Client: The target is a cytoplasmic protein from Streptomyces: MNPDDVAAYALDLPEVSEEEPWGPHRPVYKTRGKIFATLAAANTSQPDRLSVKCASALALHLYEQYPAVRPGYGYQGPRWHWITIHLDGTVPDDELAEMISHSWQCVVDGLPGRTAHHRP

The starting nanobody, numbered sequentially along its chain, is: DVQLQESGGGLVQAGGSLRLSCAASGSISSFFLMGWWRQAPGKEREFVARIFSIGTILLADSVKGRFTISIDSAENTLALQMNRLKPEDTAVYYCFAINYDSYWGQGTQVTVSS

Predicted starting complex, target first:
């Protein structure tokens, strides 16, 4: 999935809006007033990146599975934290979709730590 | 508190098949994913297979084409169908499940004789 595919998938989830609080090329996706996904455009040092909320136990599993999945900036708690996924083609599209849906579900479930910490 | 119980292990000749099951004490729909790890004596634990609750599957390269993972919603069980077994598949197989916490079964021995 490229960034346009990610955006399309996120916007097709219930009650999702797109905002650009930090300008173009860094959209955020919100549901119920809370950010669940952000995109950061590629530069000379990094590929396109997706940041999502992830339950901590699932995040630990994904770090072992994929070098492209890394701890994100900001909140890092015992129940959930931000993860950053490099959109380099190594994570399968259906698993990327699962990770986006999982983050949306974390917000819907009312997980603590909805506060924005650091931007990607 | 979630309990996971594996069954279906045993002794089998190379080229044979086994089917492992993992029963959960709570609804398996409450997990984000379930799967199987294995550990041979003196080796580190090795990933085998996992399935997300909505059906997305990953198999380790070493078992692709031989193993199949599935959820039986009616029986509330996770299954691992293991075909064309090799002596290298000999290990204790552990069921695992993840929601906001991780859970592990006690393991079931699989022994593949040449």
């Amino acid at each position: 999935m490229n960034p346009d595919d990610v955006a399309a998938y996120a916007l097709d989830l219930p009650e999702v809006s797109e905002e650009e609080p930090w300008g173009p090329h860094r959209p955020v996706y919100k549901t119920r007033g809370k950010i669940f996904a952000t995109l950061a455009a590629a530069n000379t040092s990094q590929p396109d990146r997706l940041s999502v909320k992830c339950a901590s136990a699932l995040a630990l599993h994904l770090y072992e599975q994929y070098p492209a999945v890394r701890p994100g900036y900001g909140y890092q708690g015992p129940r959930w934290h931000w993860i950053t996924i490099h959109l380099d083609g190594t994570v399968p599209d259906d698993e990327l979709a699962e990770m986006i849906s999982h983050s949306w579900q974390c917000v819907v479930d009312g997980l603590p730590g909805r506060t924005a910490h650091h931007r990607p | 508190d979630v309990q996971l119980q594996e069954s279906g292990g045993g002794l089998v000749q190379a080229g044979g098949s086994l089917r492992l099951s993992c029963a959960a004490s709570g609804s398996i729909s409450s997990f984000f994913l379930m799967g199987w790890w294995r550990q041979a004596p003196g080796k580190e634990r090795e990933f085998v297979a996992r399935i997300f609750s909505i059906g997305t599957i990953l198999l380790a390269d070493s078992v692709k084409g031989r193993f199949t993972i599935s959820i039986d919603s009616a029986e509330n069980t996770l299954a691992l169908q293991m075909n064309r077994l090799k002596p290298e598949d000999t290990a204790v197989y552990y069921c695992f499940a993840i929601n906001y916490d991780s859970y592990w079964g006690q393991g079931t021995q699989v022994t593949v004789s040449s």

Consultant: All structures and outcomes here are computed, with each effect judged from a predicted interface and nothing measured in a lab.

Client: What does serine in place of Phe32, in the binder's CDR1, do?

Consultant: It is predicted to bind worse. Phenylalanine rests against the target's Ala55 and His102, while serine only grazes the target's Leu58 and His102, probably too small to cover that patch.

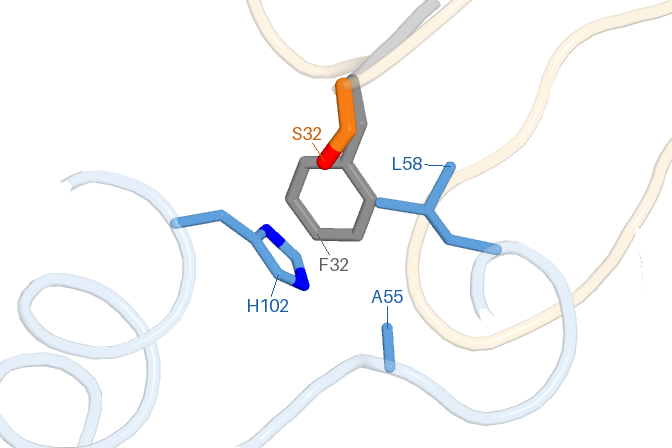
Serine (new, orange) in place of Phe32 (old, gray), with target residues Ala55, Leu58 and His102 in blue. These views use one predicted model apiece and draw its polar contacts as dashes; a bond that most other predictions lack is treated as absent in the text.

Client: And histidine in place of Arg50, in CDR2?

Consultant: That is predicted to bind better, and becomes the parent sequence. Arginine hydrogen-bonds to the target's His61 and forms a salt bridge with its Glu95; histidine hydrogen-bonds to both. The shorter side chain may let the surfaces settle together, since binder Trp37 now meets target Glu64 and binder Leu58 meets target Tyr66.

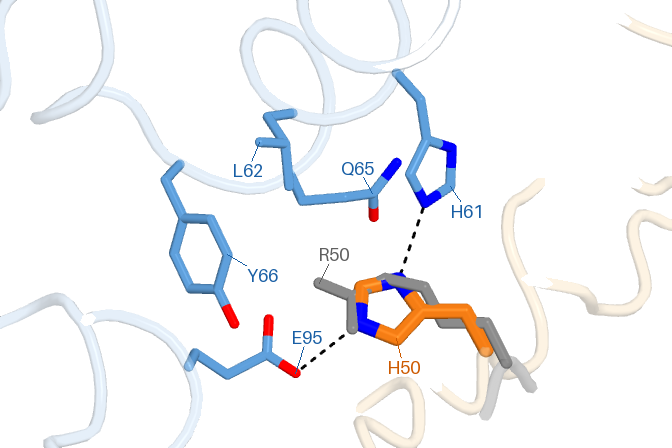
Histidine in place of Arg50, among target His61, Leu62, Gln65, Tyr66 and Glu95.

Client: What about phenylalanine in place of Ile98, in CDR3?

Consultant: Predicted binding is far worse. Isoleucine nestles against Ala57, Leu58 and His61 on a target helix, and with phenylalanine no reliable complex emerges. The ring may be too bulky there.

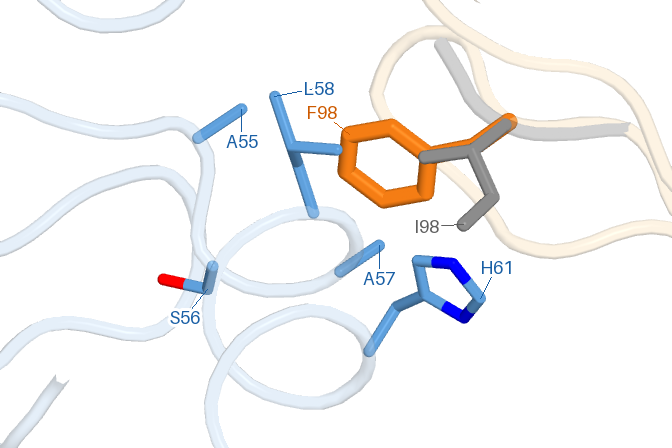
Phenylalanine in place of Ile98, overlaid on the earlier pose near target Ala57, Leu58 and His61.

Client: How does phenylalanine fare in place of the binder's Leu58, in CDR2?

Consultant: This variant is predicted to bind worse. Leucine lies against the target's Gln65 and Tyr66, whereas the ring only brushes them and Glu95. Shape seems to matter more than added bulk.

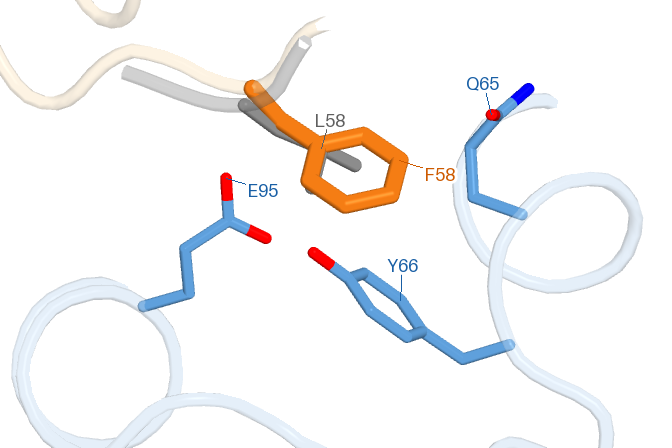
Phenylalanine in place of binder Leu58, beside target Gln65, Tyr66 and Glu95.

Client: Suppose we put tyrosine in place of Phe32.

Consultant: Worse binding is predicted. Both rings touch the target's Ala55 and His102, so the contacts don't explain it. The added hydroxyl may be costly to bury.

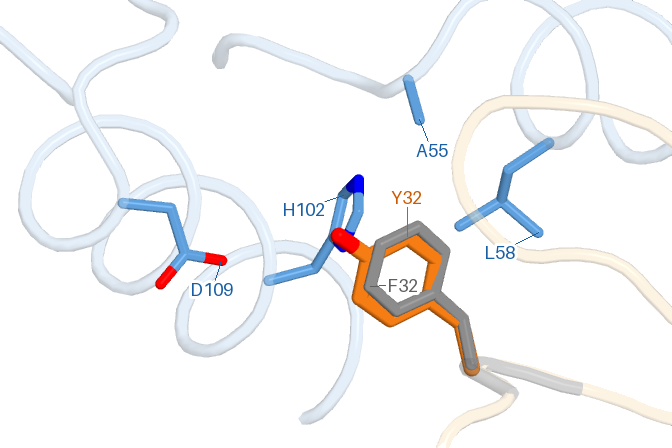
Tyrosine in place of Phe32, near target Ala55, Leu58, His102 and Asp109.

Client: And both together, tyrosine in place of Phe32 and phenylalanine in place of Ile98?

Consultant: The pair is predicted to bind far worse. The parent sequence covers target Ala55, His102 and the His61 helix with these positions, but the variant has no dependable pose. The edit at 98 does that alone, so it is probably sufficient here.

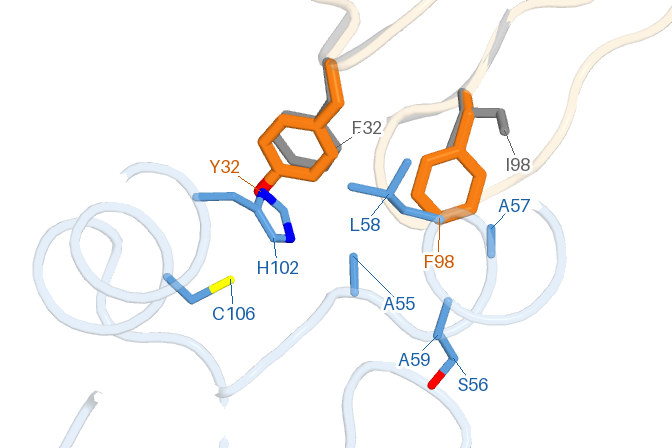
Tyrosine in place of Phe32 and phenylalanine in place of Ile98, overlaid on the earlier pose near target Ala55, Ala57, Leu58 and His102.

Client: What happens with valine in place of the binder's Leu58?

Consultant: It is expected to bind worse. Valine hardly reaches the target's Gln65 and Tyr66, which leucine presses against. Binder Trp37 and His50 gain contacts with target His61 and Gln65 respectively, but apparently these don't compensate.

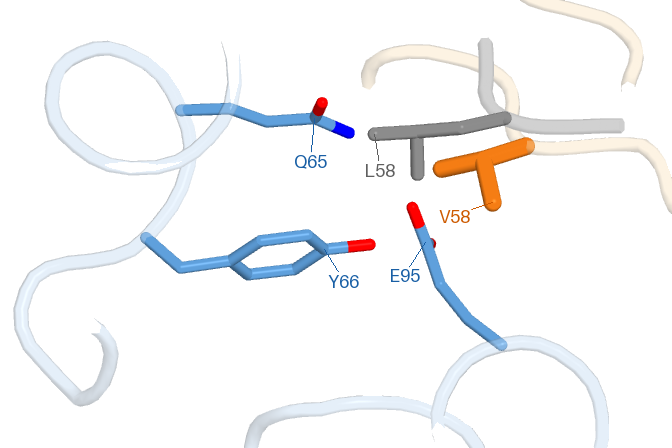
Valine in place of binder Leu58, beside target Gln65, Tyr66 and Glu95.

Client: Is it any different with valine in place of Phe52, in CDR2?

Consultant: Here the prediction is far worse binding. Phenylalanine spans the target's Leu58, Glu95 and Glu98; valine keeps only the glutamates. Binder Thr56 also shifts toward target Pro92, losing Asp94 and its hydrogen bond to Glu98, and binder Phe32 leaves target Ala55. The ring may brace its neighbours.

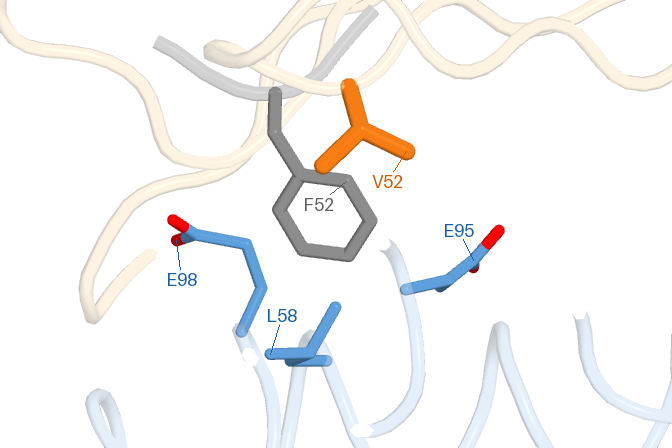
Valine in place of Phe52, with target Leu58, Glu95 and Glu98.

Client: Next round: tyrosine in place of Leu33, in CDR1, and glutamine in place of Thr56, in CDR2.

Consultant: Together they are predicted to bind far worse. In the parent sequence, Leu33 touches target Leu58 and His61, and Thr56 sits against target Asp94, Glu95 and Glu98. The variant finds no trustworthy pose. Both replacements are larger, so crowding is plausible, but neither can be singled out.

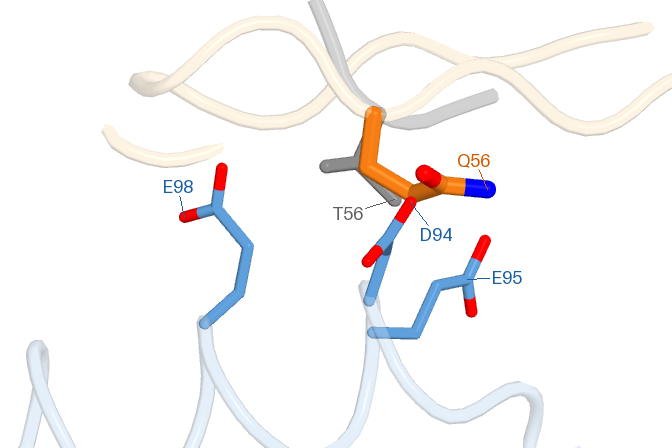
Glutamine in place of Thr56, with target Asp94, Glu95 and Glu98.

Client: What of alanine in place of the binder's Leu58, with leucine in place of Tyr100 in CDR3?

Consultant: Far worse binding is predicted. Alanine gives up leucine's packing on the target's Gln65 and Tyr66. Tyrosine lies against target Ala55, Arg79 and Leu111, while its replacement only skims Ala55 and Ala57. Both edits shrink the contact surface, and their shares of the loss are unknown.

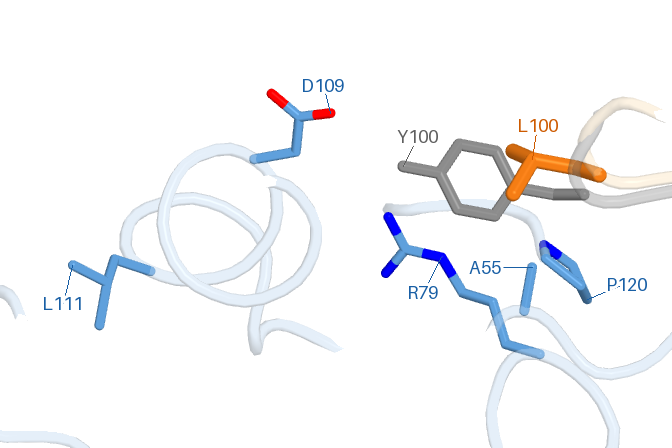
Leucine in place of Tyr100, near target Ala55, Arg79, Asp109 and Leu111.

Client: How about asparagine in place of Phe52?

Consultant: That is predicted to bind far worse. Of the ring's target partners, Leu58, Glu95 and Glu98, only Glu98 remains. Binder Ser53 gains a hydrogen bond to that glutamate while Thr56 loses one. Despite the nearby acids, this position seems to need a broad nonpolar face.

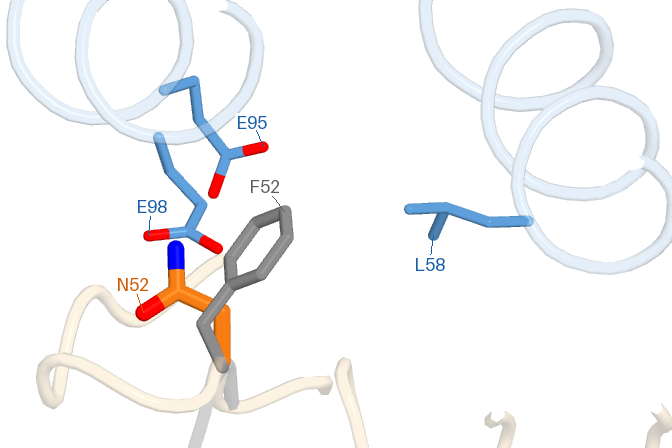
Asparagine in place of Phe52, with target Leu58, Glu95 and Glu98.

Client: And tryptophan in place of Tyr100?

Consultant: It is predicted to bind better, so it joins His50 in the parent sequence. Tryptophan keeps the target's Ala55 and Arg79 and trades Leu111 for Cys106 and Pro112. Its wider ring probably covers this patch more fully, although binder Leu58 loosens from target Tyr66.

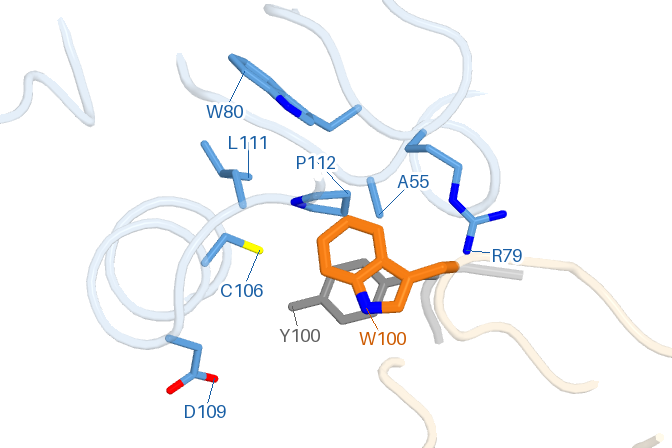
Tryptophan in place of Tyr100, among target Ala55, Arg79, Cys106, Leu111 and Pro112.

Client: What does isoleucine do in place of the binder's Leu58?

Consultant: The design is predicted to bind worse. Leucine now only brushes target Gln65, Tyr66 and Glu95, whereas isoleucine packs against Pro92 and Glu95. Binder Trp37 and Arg45 gain contacts too, but Phe52 loses the target's Leu58. That lost hydrophobic contact may outweigh the gains.

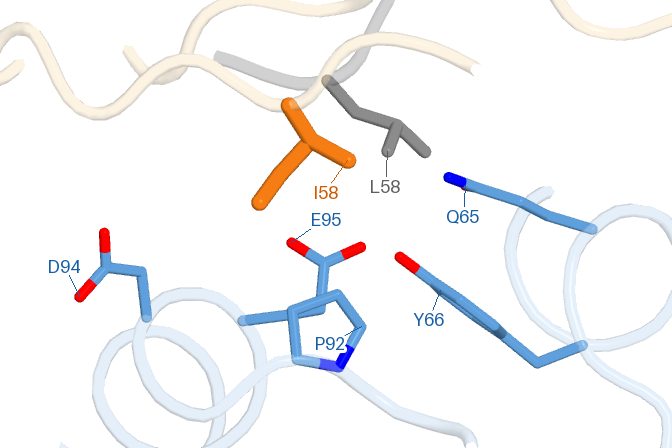
Isoleucine in place of binder Leu58, near target Gln65, Tyr66, Pro92 and Glu95.

Client: And phenylalanine in place of Leu33?

Consultant: Predicted binding becomes far worse. Both residues touch the target's Leu58 and His61, so the contacts offer no explanation. A rigid ring may fit poorly against that helix.

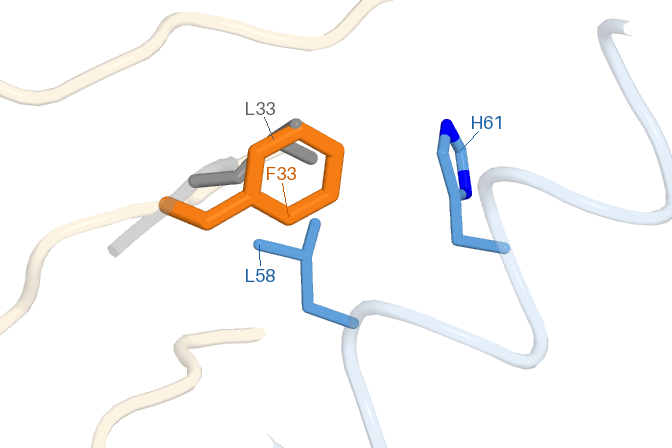
Phenylalanine in place of Leu33, against target Leu58 and His61.

Client: What follows from histidine in place of Thr56?

Consultant: It is expected to bind worse. Histidine still touches the target's Asp94 and Glu98, but loses threonine's contact with Glu95 and its hydrogen bond to Glu98. A small hydroxyl side chain probably suits this acidic helix better.

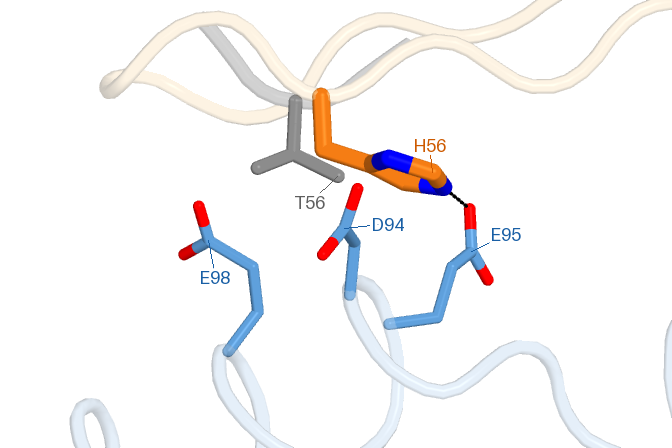
Histidine in place of Thr56, with target Asp94, Glu95 and Glu98.

Client: Take leucine in place of Phe52.

Consultant: This is predicted to bind worse. Leucine keeps the target's Glu98 but misses its Leu58 and Glu95. Like valine and asparagine, it fails to reach target Leu58, suggesting that the ring's reach matters as well as its hydrophobicity.

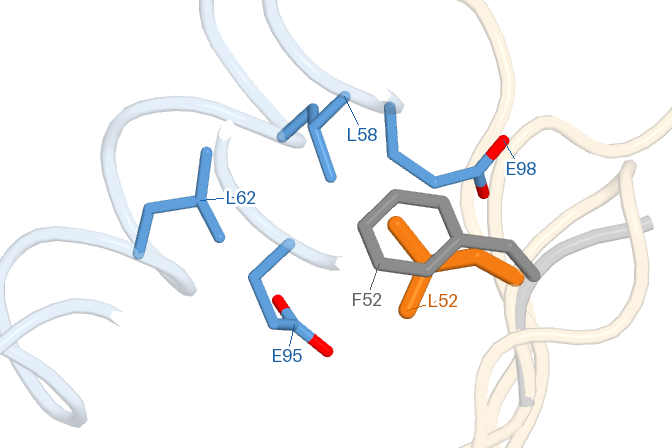
Leucine in place of Phe52, with target Leu58, Leu62, Glu95 and Glu98.

Client: What about threonine in place of Phe32 and leucine in place of His50?

Consultant: The combination is predicted to bind far worse, and no convincing pose emerges. It removes the ring lying on target Ala55 and His102, along with the side chain that hydrogen-bonds to target His61 and Glu95. Either loss could contribute.

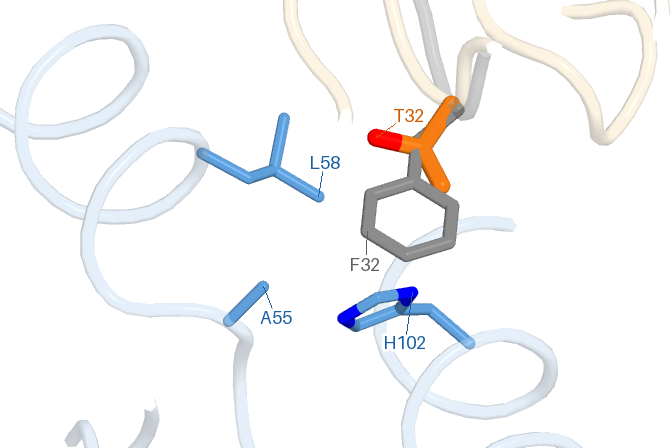
Threonine in place of Phe32, overlaid on the earlier pose near target Ala55, Leu58 and His102.

Client: And leucine in place of Ile54, in CDR2, with serine in place of Thr56?

Consultant: Better binding is predicted, and both edits enter the parent sequence. Leucine keeps isoleucine's packing on the target's Glu98, and binder positions 54, 55 and 56 now all make backbone hydrogen bonds to that glutamate. Serine retains threonine's three acidic partners and adds hydrogen bonds to target Glu95, including its backbone. Binder Phe52 also reaches target Leu62. The loop seems to sit more snugly, though neither edit can be credited alone.

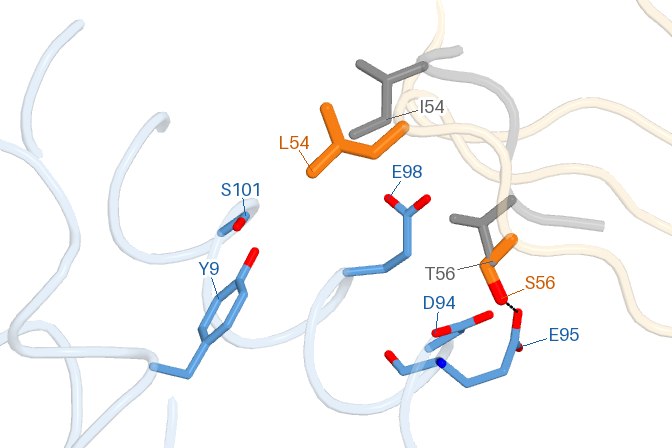
Leucine in place of Ile54 and serine in place of Thr56, near target Asp94, Glu95 and Glu98.

Client: How does aspartate in place of Leu33 fare, with leucine in place of Phe52?

Consultant: They are predicted to bind far worse, with no reliable pose. In the parent sequence both positions touch the target's Leu58, with Leu33 also on His61 and Phe52 on Leu62, Glu95 and Glu98. Leucine at 52 hurts alone in an earlier round, and burying a charge at 33 may add to the damage.

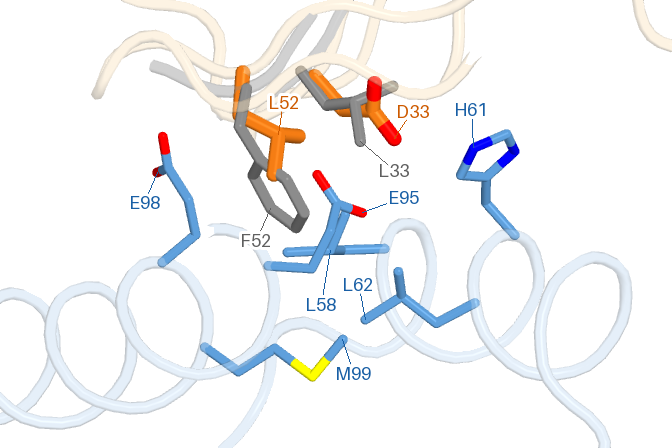
Aspartate in place of Leu33 and leucine in place of Phe52, overlaid on the earlier pose near target Leu58, His61, Leu62 and Glu98.

Client: Which design comes out best overall?

Consultant: The one carrying His50, Leu54, Ser56 and Trp100. It is predicted to bind far better than the start, with a confidently modelled interface: DVQLQESGGGLVQAGGSLRLSCAASGSISSFFLMGWWRQAPGKEREFVAHIFSLGSILLADSVKGRFTISIDSAENTLALQMNRLKPEDTAVYYCFAINWDSYWGQGTQVTVSS

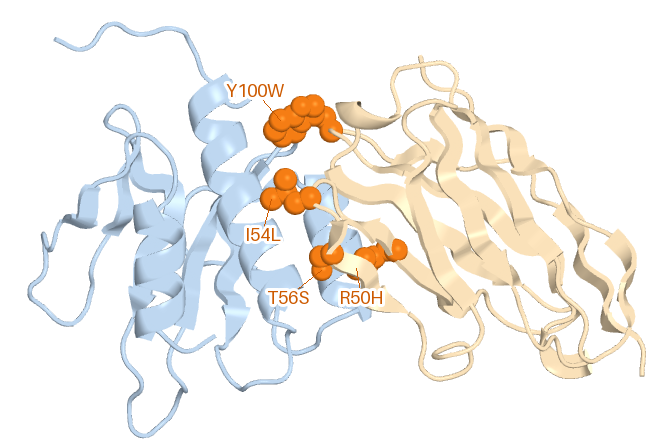
The whole final complex, with the target pale blue, the binder pale orange and side chains that differ from the start as orange spheres.

Client: So what does this target want from a binder?

Consultant: The predictions favor close nonpolar packing on the target helix bearing Leu58 and His61, supplied by binder Leu33, Ile98 and Phe52, with framework Phe47 alongside. They favor large rings on the patch around target Ala55: phenylalanine at binder position 32, against His102, and tryptophan at 100, against Arg79. For the acidic target helix bearing Glu95 and Glu98, they favor hydrogen bonding from histidine at binder position 50 and from the CDR2 loop, with leucine at 54 and serine at 56 as a pair. Binder position 58 does best as leucine, beside target Gln65 and Tyr66.

They disfavor aromatic rings at binder positions 33 and 98, smaller side chains at 52, serine or tyrosine at 32, and histidine at 56. New contacts alone are no guarantee, since several variants gain some and are still predicted to bind worse.